# Editing a nanobody against a Pseudomonas NIPSNAP family protein

The starting design is a nanobody (VHH) of 121 residues with no well-defined seat on its target, a NIPSNAP family protein from Pseudomonas. All structures and binding effects described here are computed rather than measured, and they may be mistaken.

Target sequence: MITCHVRYAIDPYQLPAFESYSRQWIGVVTRMGGQHHGYFLPAEGANNIAYCLFSFANLAEYERYRKESELDEECIRLVAEATQQRFILSYERTFLRPVLD

Starting binder sequence: EVQLVESGGGLVQPGGSLRLSCAASGRTDSVNLLGWFRQAPGKGRELVASIQTERGTTYYPDSVEGRFTISRDNAKRMVYLQMNSLRAEDTAVYYCAALENPFFDDWKFYWGQGTQVTVSS

Predicted starting complex, target first:
């Protein structure tokens, strides 16, 4: 199993837009064969940093998910909206070996 | 970067046809998807056609399937949208779009300025 960790720098004045994006993307990962562990938005401390975590069986399955998402209408719409509204300022992806249980 | 310039919009009667054109220039080697979006007043942008650059796979939502056709000419770096059997609800600003993903960690859309399509009696 491989876990994708994403650290987002977000526009703190557009948190509701990022939250809506996050809820929809959880559904996308799930129907494309991944296990989503959730999005984590600012609560205390920095007001502009968010995280998400999701897993696939291996990097080949993650690659398949990325290619499939490029052709998926919902993914295209979500990415187009994020790009237009600019609520995600930057992000950093890291692939990790999970230790669960 | 990728630059996109649309043309071919205009006024047309219901049942009529239009063909939109989009000229793509700049660094197009890493473009994965070309497409057309539309935006009616007070609404978000809606995908109406896309074509994958590697395999040529096309997508259309139900609202336009059978009426709209996306095509491209790689030698001329052109993308086309043939719109047939137009209806009043097709009235919108139409945008050419390119999706670039040169690395698996960065999705980037490029947009044209838009061209108005108006369908009215």
């Amino acid at each position: 199993m491989i876990t994708c960790h994403v650290r987002y720098a977000i526009d703190p004045y557009q948190l509701p837009a990022f939250e809506s994006y996050s809820r929809q993307w959880i559904g996308v990962v799930t129907r494309m064969g991944g296990q989503h562990h959730g999005y984590f938005l600012p609560a205390e401390g920095a007001n502009n940093i968010a995280y998400c975590l999701f897993s696939f069986a291996n990097l080949a399955e993650y690659e398949r998910y990325r290619k499939e998402s490029e052709l998926d209408e919902e993914c295209i719409r979500l990415v187009a909206e994020a790009t237009q509204q600019r609520f995600i300022l930057s992000y950093e992806r890291t692939f990790l070996r999970p230790v669960l249980d | 970067e990728v630059q996109l310039v649309e043309s071919g919009g205009g006024l047309v009667q219901p049942g009529g046809s239009l063909r939109l054109s989009c000229a793509a220039s700049g660094r197009t080697d890493s473009v994965n998807l070309l497409g057309w979006f539309r935006q009616a007043p007070g609404k978000g942008r809606e995908l109406v056609a896309s074509i994958q650059t590697e395999r040529g796979t096309t997508y259309y939502p139900d609202s336009v399937e059978g009426r709209f056709t996306i095509s491209r000419d790689n030698a001329k770096r052109m993308v086309y949208l043939q719109m047939n059997s137009l209806r009043a609800e097709d009235t919108a600003v139409y945008y050419c779009a390119a999706l670039e993903n040169p690395f698996f960690d960065d999705w980037k859309f490029y947009w044209g300025q838009g061209t108005q399509v108006t369908v009215s009696s």

Residues are numbered sequentially along each chain, not by an antibody scheme. Each round edits the working design, meaning the best binder so far.

## Round 1: p.Leu33Glu

This edit puts an acid in place of Leu33 in CDR1, which has no assignable contacts in the starting design. Should the binder carry p.Leu33Glu, its affinity is predicted to fall. The variant cannot be placed reliably either, so contacts offer no explanation, and we keep the starting design.

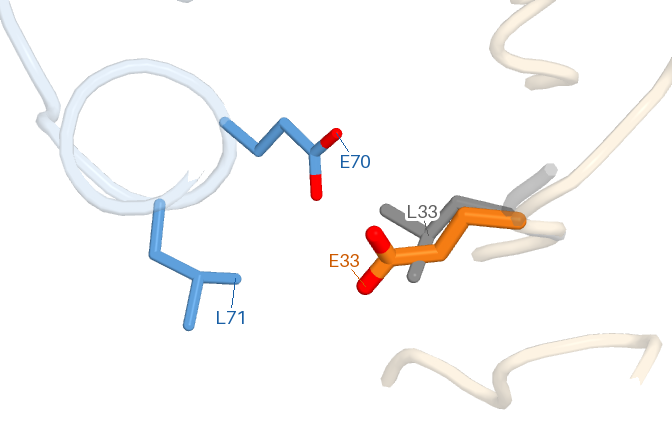
The p.Leu33Glu site, with the old binder laid onto the new pose, shows the old side chain in gray, the new one in orange and target Glu70 and Leu71 in blue. Here and below, any dashes link polar atoms that lie close in one sampled model; the description keeps to bonds found in a majority of the models.

## Round 2: p.Asn32Phe, p.Gln52Arg, p.Asp105Glu and p.Asp106Gly

These edits add an aromatic ring to CDR1 and a positive charge to CDR2, while lengthening one CDR3 acid and removing its neighbour. None of the old residues has a defined partner. Relative to the working design, this combination is predicted to bind better.

A pose now emerges. Phe32 rests against target Glu70, while Arg52 hydrogen-bonds to the backbone of target Glu70 and Leu71 and lies against that leucine. The Glu105 backbone bonds to target Tyr91, and Gly106 grazes target Tyr91 and Arg93. A less negative binder may suit this acid-rich helical surface, but no single edit can take the credit. All four carry forward.

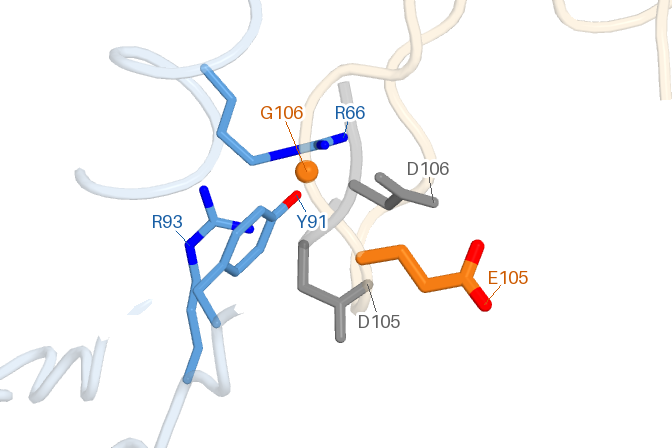
Edits p.Asp105Glu and p.Asp106Gly are shown with target Arg66, Tyr91 and Arg93.

## Round 3: p.Phe103Leu

In CDR3, Phe103 sits against target Tyr62, Glu63 and Arg66. After p.Phe103Leu, the binder is expected to show a large gain in affinity.

Leucine keeps those partners and adds a hydrogen bond from its backbone to target Arg66. The surrounding loop adjusts: the Glu105 backbone switches from target Tyr91 to Arg66, and the Gly106 backbone takes over the tyrosine. Binder Asn101 gives up a bond through its own backbone and gains one to the backbone of target Arg66, while Arg52 loses its bond to target Leu71. The smaller hydrophobic side chain probably lets the loop settle more favourably. This becomes the working design.

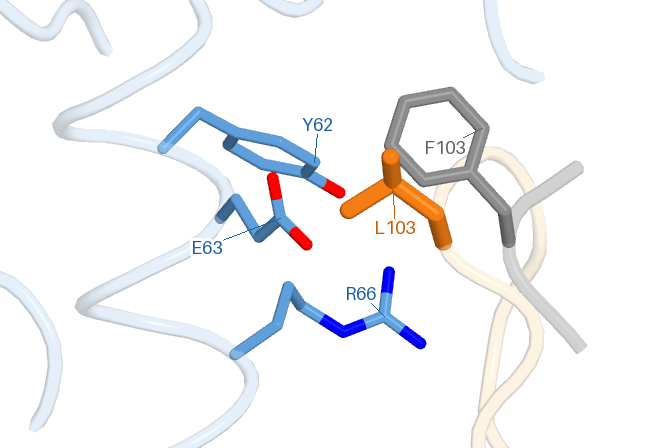
Edit p.Phe103Leu is shown with target Tyr62, Glu63 and Arg66.

## Round 4: p.Leu99Pro

Leu99, near the start of CDR3, makes a hydrophobic contact with target Ile76. With p.Leu99Pro, the modelled interaction is strongly disfavoured. The binder no longer has a dependable pose. Proline shortens the side chain's reach and restricts the backbone, and either effect could unsettle the loop. Leu99 stays.

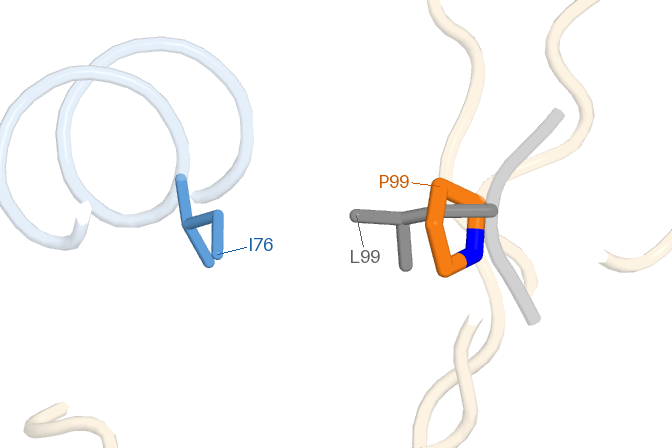
Edit p.Leu99Pro is shown with target Ile76.

## Round 5: p.Phe32Leu, p.Arg52Lys, p.Tyr59Thr and p.Gly106Pro

Phe32 leans on target Glu70, and Arg52 bonds to that residue's backbone. Tyr59 in CDR2 touches and hydrogen-bonds to target Glu73, while the Gly106 backbone bonds to target Tyr91. The prediction for this set is much weaker binding.

No clear pose survives, and the set is dropped. Lost rings or a stiffened CDR3 could be responsible, but their effects cannot be separated here.

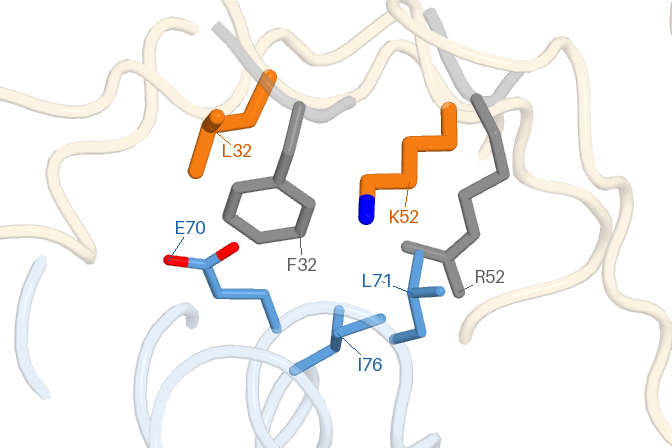
Edits p.Arg52Lys and p.Phe32Leu are shown with target Glu70, Leu71 and Ile76.

## Round 6: p.Tyr59Arg

Binder Tyr59, which lies against target Glu73 and hydrogen-bonds to it, now changes alone. Should the binder carry p.Tyr59Arg, its affinity is predicted to rise.

Arginine only brushes target Glu73, so direct contact does not explain the gain. A positive charge near target Glu70 and Glu73 may help through longer-range attraction. Arg59 joins the working design, in which binder Arg52 makes a salt bridge to target Glu73.

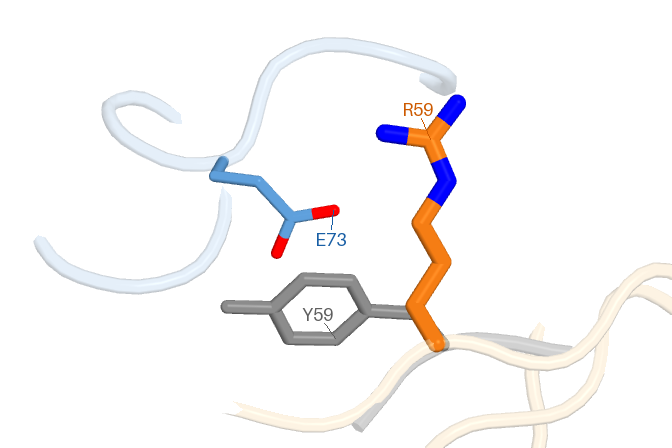
Edit p.Tyr59Arg is shown with target Glu73.

## Round 7: p.Phe32Gln, p.Arg59Lys, p.Leu99Val and p.Pro102Lys

Phe32 and Leu99 rest on target Glu70 and Ile76 respectively, Arg59 skims target Glu73, and the Pro102 backbone bonds to target Arg66. Relative to the working design, this variant is predicted to bind far worse.

Its placement becomes uncertain, and it is set aside. The variant is more positive overall, which suggests that added charge cannot make up for changes in packing and loop shape.

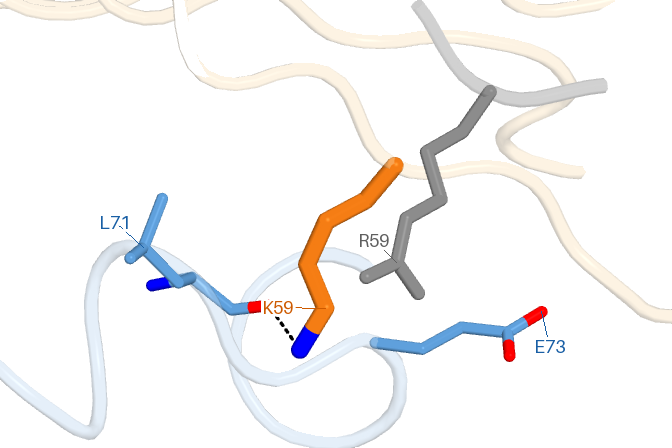
Edit p.Arg59Lys is shown with target Leu71 and Glu73.

## Round 8: p.Asn101Pro

Asn101 in CDR3 hydrogen-bonds to target Arg66, including its backbone, and both bonds to and lies against target Glu70. After p.Asn101Pro, the binder shows a large loss in computed affinity.

The pose is no longer well defined. Proline has neither a polar side chain nor a backbone NH, so it probably cannot sustain this network. Asn101 remains.

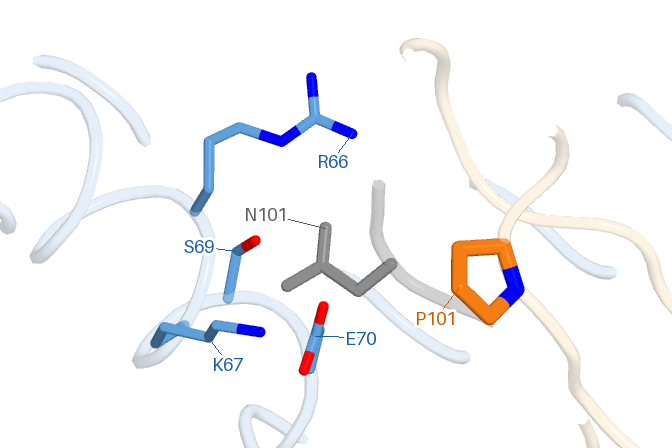
Edit p.Asn101Pro is shown with target Arg66, Lys67, Ser69 and Glu70.

## Round 9: p.Glu105Tyr

Glu105 in CDR3 engages target Arg66 through a backbone hydrogen bond. With p.Glu105Tyr, the interaction is predicted to be heavily disfavoured.

The tyrosine's backbone bonds to target Arg93 instead. Leu103 loses its contact with target Tyr62 and its bond to target Arg66, and Arg52 loses its salt bridge to target Glu73. The bulky ring seems to shift the loop, so a side chain can matter even where the backbone makes the contact. We keep Glu105.

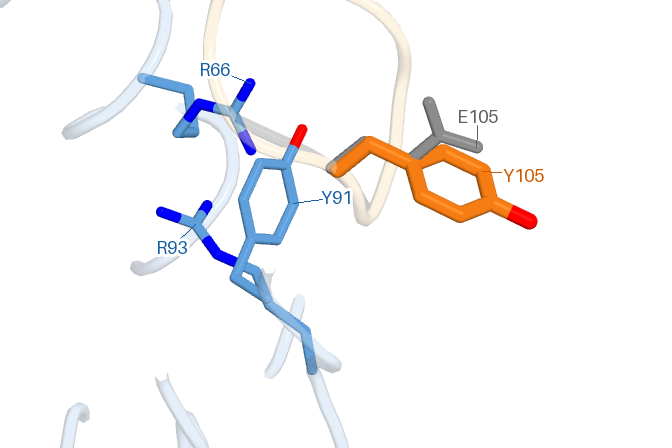
Edit p.Glu105Tyr is shown with target Arg66, Tyr91 and Arg93.

## Round 10: p.Phe32Asn, p.Arg52Gln, p.Leu103Phe and p.Gly106Asp

Four positions return to their starting residues. Beforehand, Phe32 meets target Glu70; Arg52 spans target Glu70, Leu71 and Glu73; Leu103 sits on target Tyr62, Glu63 and Arg66; and Gly106 bonds to target Tyr91. The computed verdict is greatly weakened binding.

Asn32 hardly reaches target Lys67 and Glu70. Gln52 still meets target Glu70 and Leu71 but has no salt bridge, and Phe103 bonds through its backbone to target Tyr62 and Arg66 without nestling against the arginine. Framework Trp111 loses its bond to target Thr83.

There are gains too, including a salt bridge from Asp106 to target Arg93 and contacts from Leu33 and Phe37 to target Ile76. They apparently fail to compensate, and the reversions are dropped.

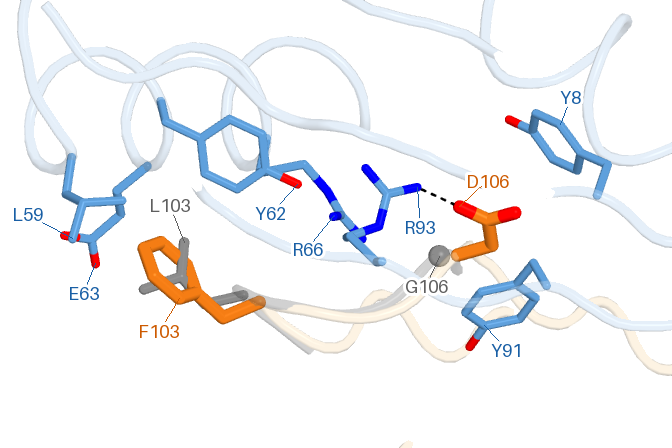
Edits p.Leu103Phe and p.Gly106Asp are shown with target residues including Tyr62, Glu63, Arg66, Tyr91 and Arg93.

## Round 11: p.Leu33Tyr, p.Arg52Lys, p.Glu105Asp and p.Phe109Met

Leu33 grazes target Ile76, Arg52 engages target Glu70, Leu71 and Glu73, and Glu105 bonds to target Arg66. Phe109 in CDR3 covers target Val79, Ala80 and Thr83. Should the binder carry these edits, its affinity is expected to fall steeply.

Tyr33 now presses on target Ile76, and Lys52 keeps the salt bridge while bonding to the backbone of target Leu71. Asp105 keeps its backbone bond and adds target Tyr91 as a partner. However, Met109 misses target Val79, and Trp111 loses its bond to target Thr83. A looser hold on that end of the helix may contribute, though no edit is isolated. None is kept.

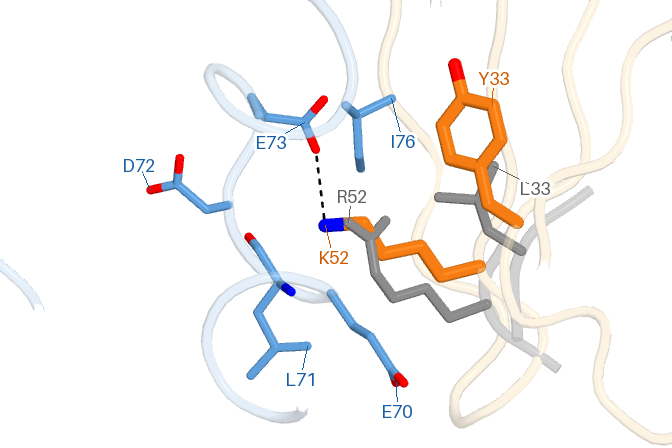
Edits p.Arg52Lys and p.Leu33Tyr are shown with target Glu70, Leu71, Asp72, Glu73 and Ile76.

## Round 12: p.Arg59Tyr, p.Leu99Ile, p.Glu105Gly and p.Phe109Val

Arg59 lightly touches target Glu73, and Glu105 bonds to target Arg66. Between them, Leu99 and Phe109 cover target Ile76, Val79, Ala80 and Thr83. Relative to the working design, the variant is modelled as binding much worse.

It finds no convincing seat and is discarded. Beta-branched side chains may fit the hydrophobic patch poorly, glycine may loosen CDR3, and the favourable edit from round 6 is undone.

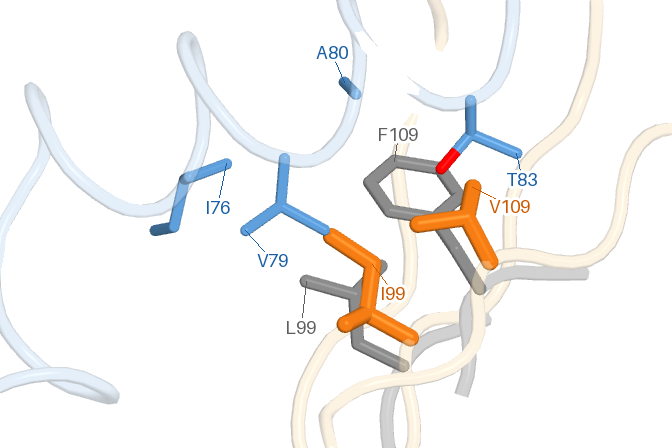
Edits p.Phe109Val and p.Leu99Ile are shown with target Ile76, Val79, Ala80 and Thr83.

## Round 13: p.Phe32Asp, p.Arg52Asp, p.Asn101Asp and p.Leu103Ile

Phe32, Arg52 and Asn101 all converge on target Glu70, while Leu103 lies against target Tyr62, Glu63 and Arg66. After these edits, the binder is predicted to suffer a large loss in affinity.

There is no reliable pose to inspect. Three new carboxylates around a target glutamate make repulsion a plausible cause, although the isoleucine may also contribute. The working design stands.

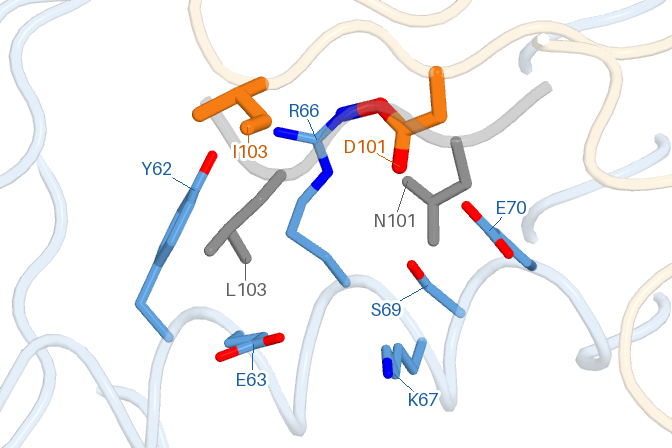
Edits p.Asn101Asp and p.Leu103Ile are shown with target Tyr62, Glu63, Arg66, Lys67, Ser69 and Glu70.

## Round 14: p.Leu33Lys

Leu33 makes only glancing contact with target Ile76. With p.Leu33Lys, the computed interaction is strongly disfavoured.

The pose becomes indeterminate, which so slight a contact does not explain. Since glutamate also fares worse here in round 1, this position may tolerate charge poorly, perhaps because leucine supports the binder's own loops. Leu33 is retained.

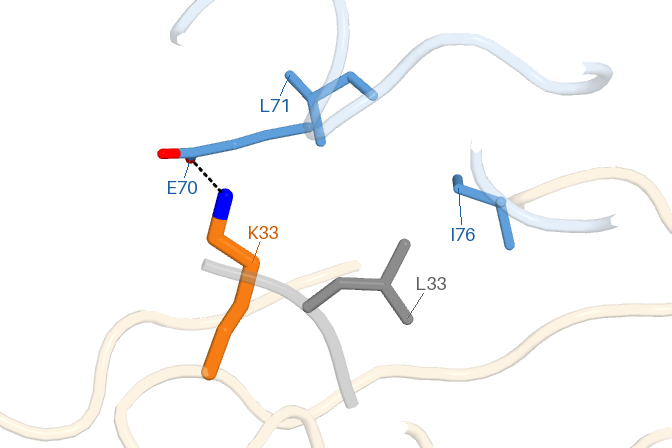
Edit p.Leu33Lys is shown with target Glu70, Leu71 and Ile76.

## Round 15: p.Phe32Leu

This edit from round 5 now appears alone, replacing the ring that rests on target Glu70. The prediction is sharply weakened binding.

The binder cannot be placed with confidence, so hydrophobic character alone seems insufficient. A broad, flat ring may cover the glutamate's aliphatic stem in a way leucine cannot. The same substitution is favourable at binder position 103, which shows how much the local setting matters. Phe32 stays.

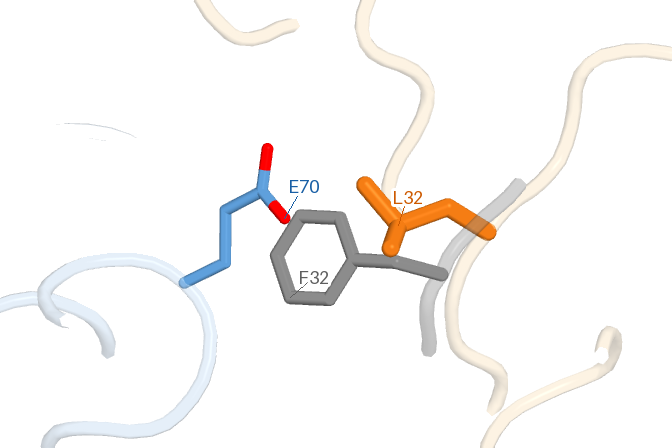
Edit p.Phe32Leu is shown with target Glu70.

## Round 16: p.Arg52Thr

Arg52 bonds to the backbone of target Glu70, lies along target Leu71 and pairs with target Glu73. Should the binder carry p.Arg52Thr, its affinity is predicted to fall.

The pose survives, but threonine only just reaches target Leu71. Leu103 gains a backbone bond to target Tyr62, while Trp111 loses its bond to target Thr83. Arginine's length and charge probably both count, and we keep it.

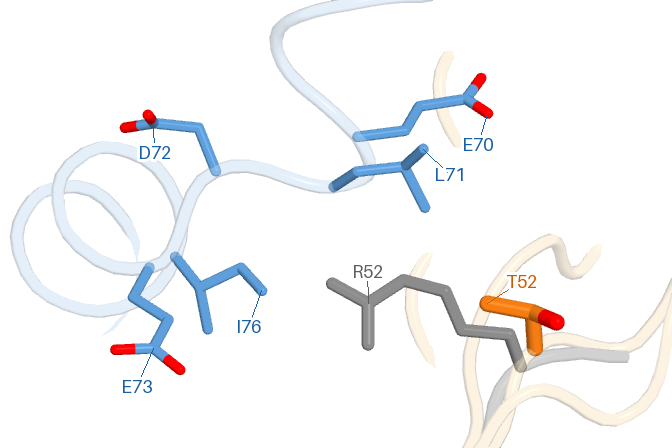
Edit p.Arg52Thr is shown with target Glu70, Leu71, Asp72, Glu73 and Ile76.

## Round 17: p.Phe32Leu, p.Leu33Val, p.Arg52Asn and p.Glu105Arg

Phe32 and Arg52 hold the region around target Glu70, Leu33 skims target Ile76, and Glu105 bonds to target Arg66. Relative to the working design, this set is expected to bind far worse.

No trustworthy pose results, and the set is dropped. Round 15 suggests that p.Phe32Leu could suffice to explain this, though placing another arginine near target Arg66 may add repulsion.

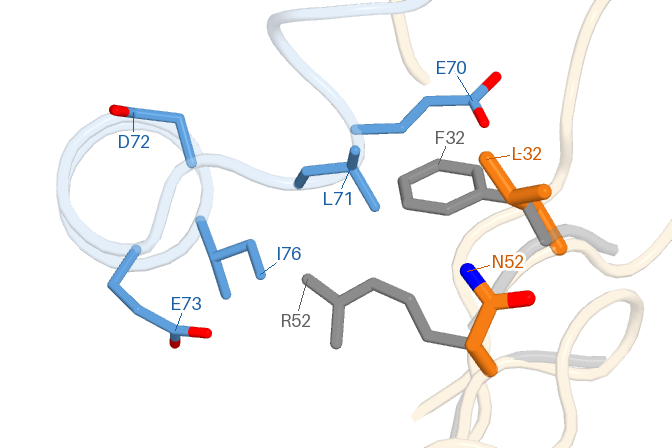
Edits p.Arg52Asn and p.Phe32Leu, with the variant laid onto the earlier design's pose, are shown with target Glu70, Leu71, Asp72, Glu73 and Ile76.

## Round 18: p.Asn101Ser

Asn101 links target Arg66 and Glu70 through hydrogen bonds, and serine offers a shorter polar side chain. After p.Asn101Ser, the binder shows a large loss in predicted affinity.

Serine still bonds to both residues and rests on target Glu70, but the bond to the backbone of target Arg66 disappears, as does that from Trp111 to target Thr83. Together with the proline result, this suggests that the amide's reach and geometry matter. Asn101 is kept.

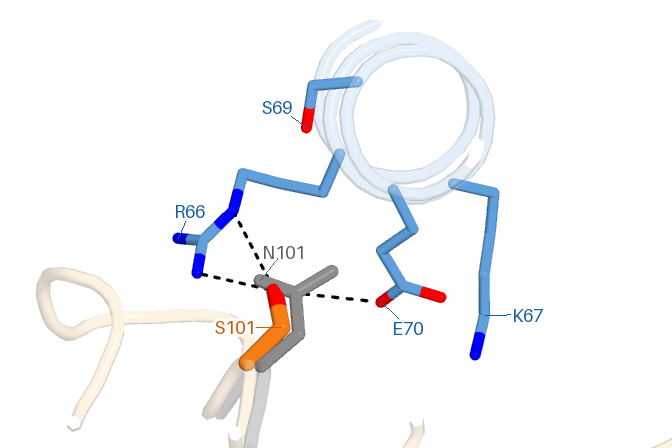
Edit p.Asn101Ser is shown with target Arg66, Lys67, Ser69 and Glu70.

## The resulting design

The best design overall comes from round 6 and carries p.Asn32Phe, p.Gln52Arg, p.Tyr59Arg, p.Phe103Leu, p.Asp105Glu and p.Asp106Gly. It is predicted to bind far better than the start, with moderate confidence in the modelled interface.

Final binder sequence: EVQLVESGGGLVQPGGSLRLSCAASGRTDSVFLLGWFRQAPGKGRELVASIRTERGTTRYPDSVEGRFTISRDNAKRMVYLQMNSLRAEDTAVYYCAALENPLFEGWKFYWGQGTQVTVSS

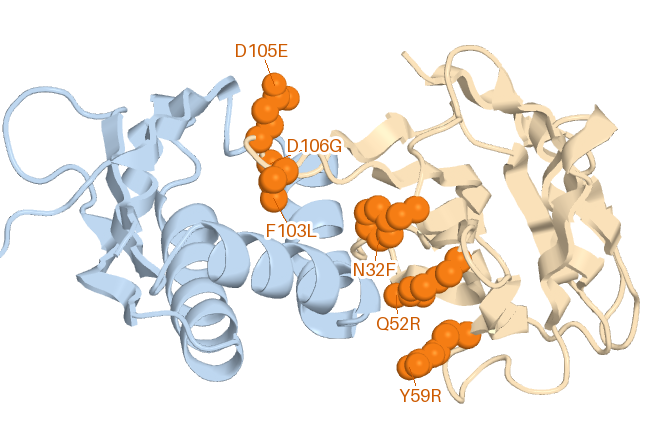
The whole final complex shows the target in pale blue and the binder in pale orange, with side chains that differ from the start as orange spheres.

## What this target wants from a binder

At the acidic stretch around target Glu70 and Glu73, the predictions favour an aromatic ring at binder position 32 and long, positive arginines at 52 and 59.

Around target Arg66, they favour a closely fitted CDR3, with the amide of Asn101, a compact leucine at 103 and backbone hydrogen bonds from Pro102, Leu103 and Glu105. Gly106 and Phe104 extend the interface to target Tyr91 and Phe95 respectively, though neither is tested alone.

Along target Ile76, Val79, Ala80 and Thr83, the favoured design supplies hydrophobic cover from Leu99, Trp107 and Phe109, helped by framework Phe37 and Trp111. Of these, only Leu99 is edited alone, so the case for the rest depends mainly on modelled contacts.

The predictions argue against proline at binder positions 99 and 101, serine at 101, leucine at 32, either charge at 33, threonine at 52 and tyrosine at 105. Clustering acids opposite target Glu70 also looks unfavourable. Several variants gain contacts and still lose predicted affinity, so judge each edit by what happens across the whole interface.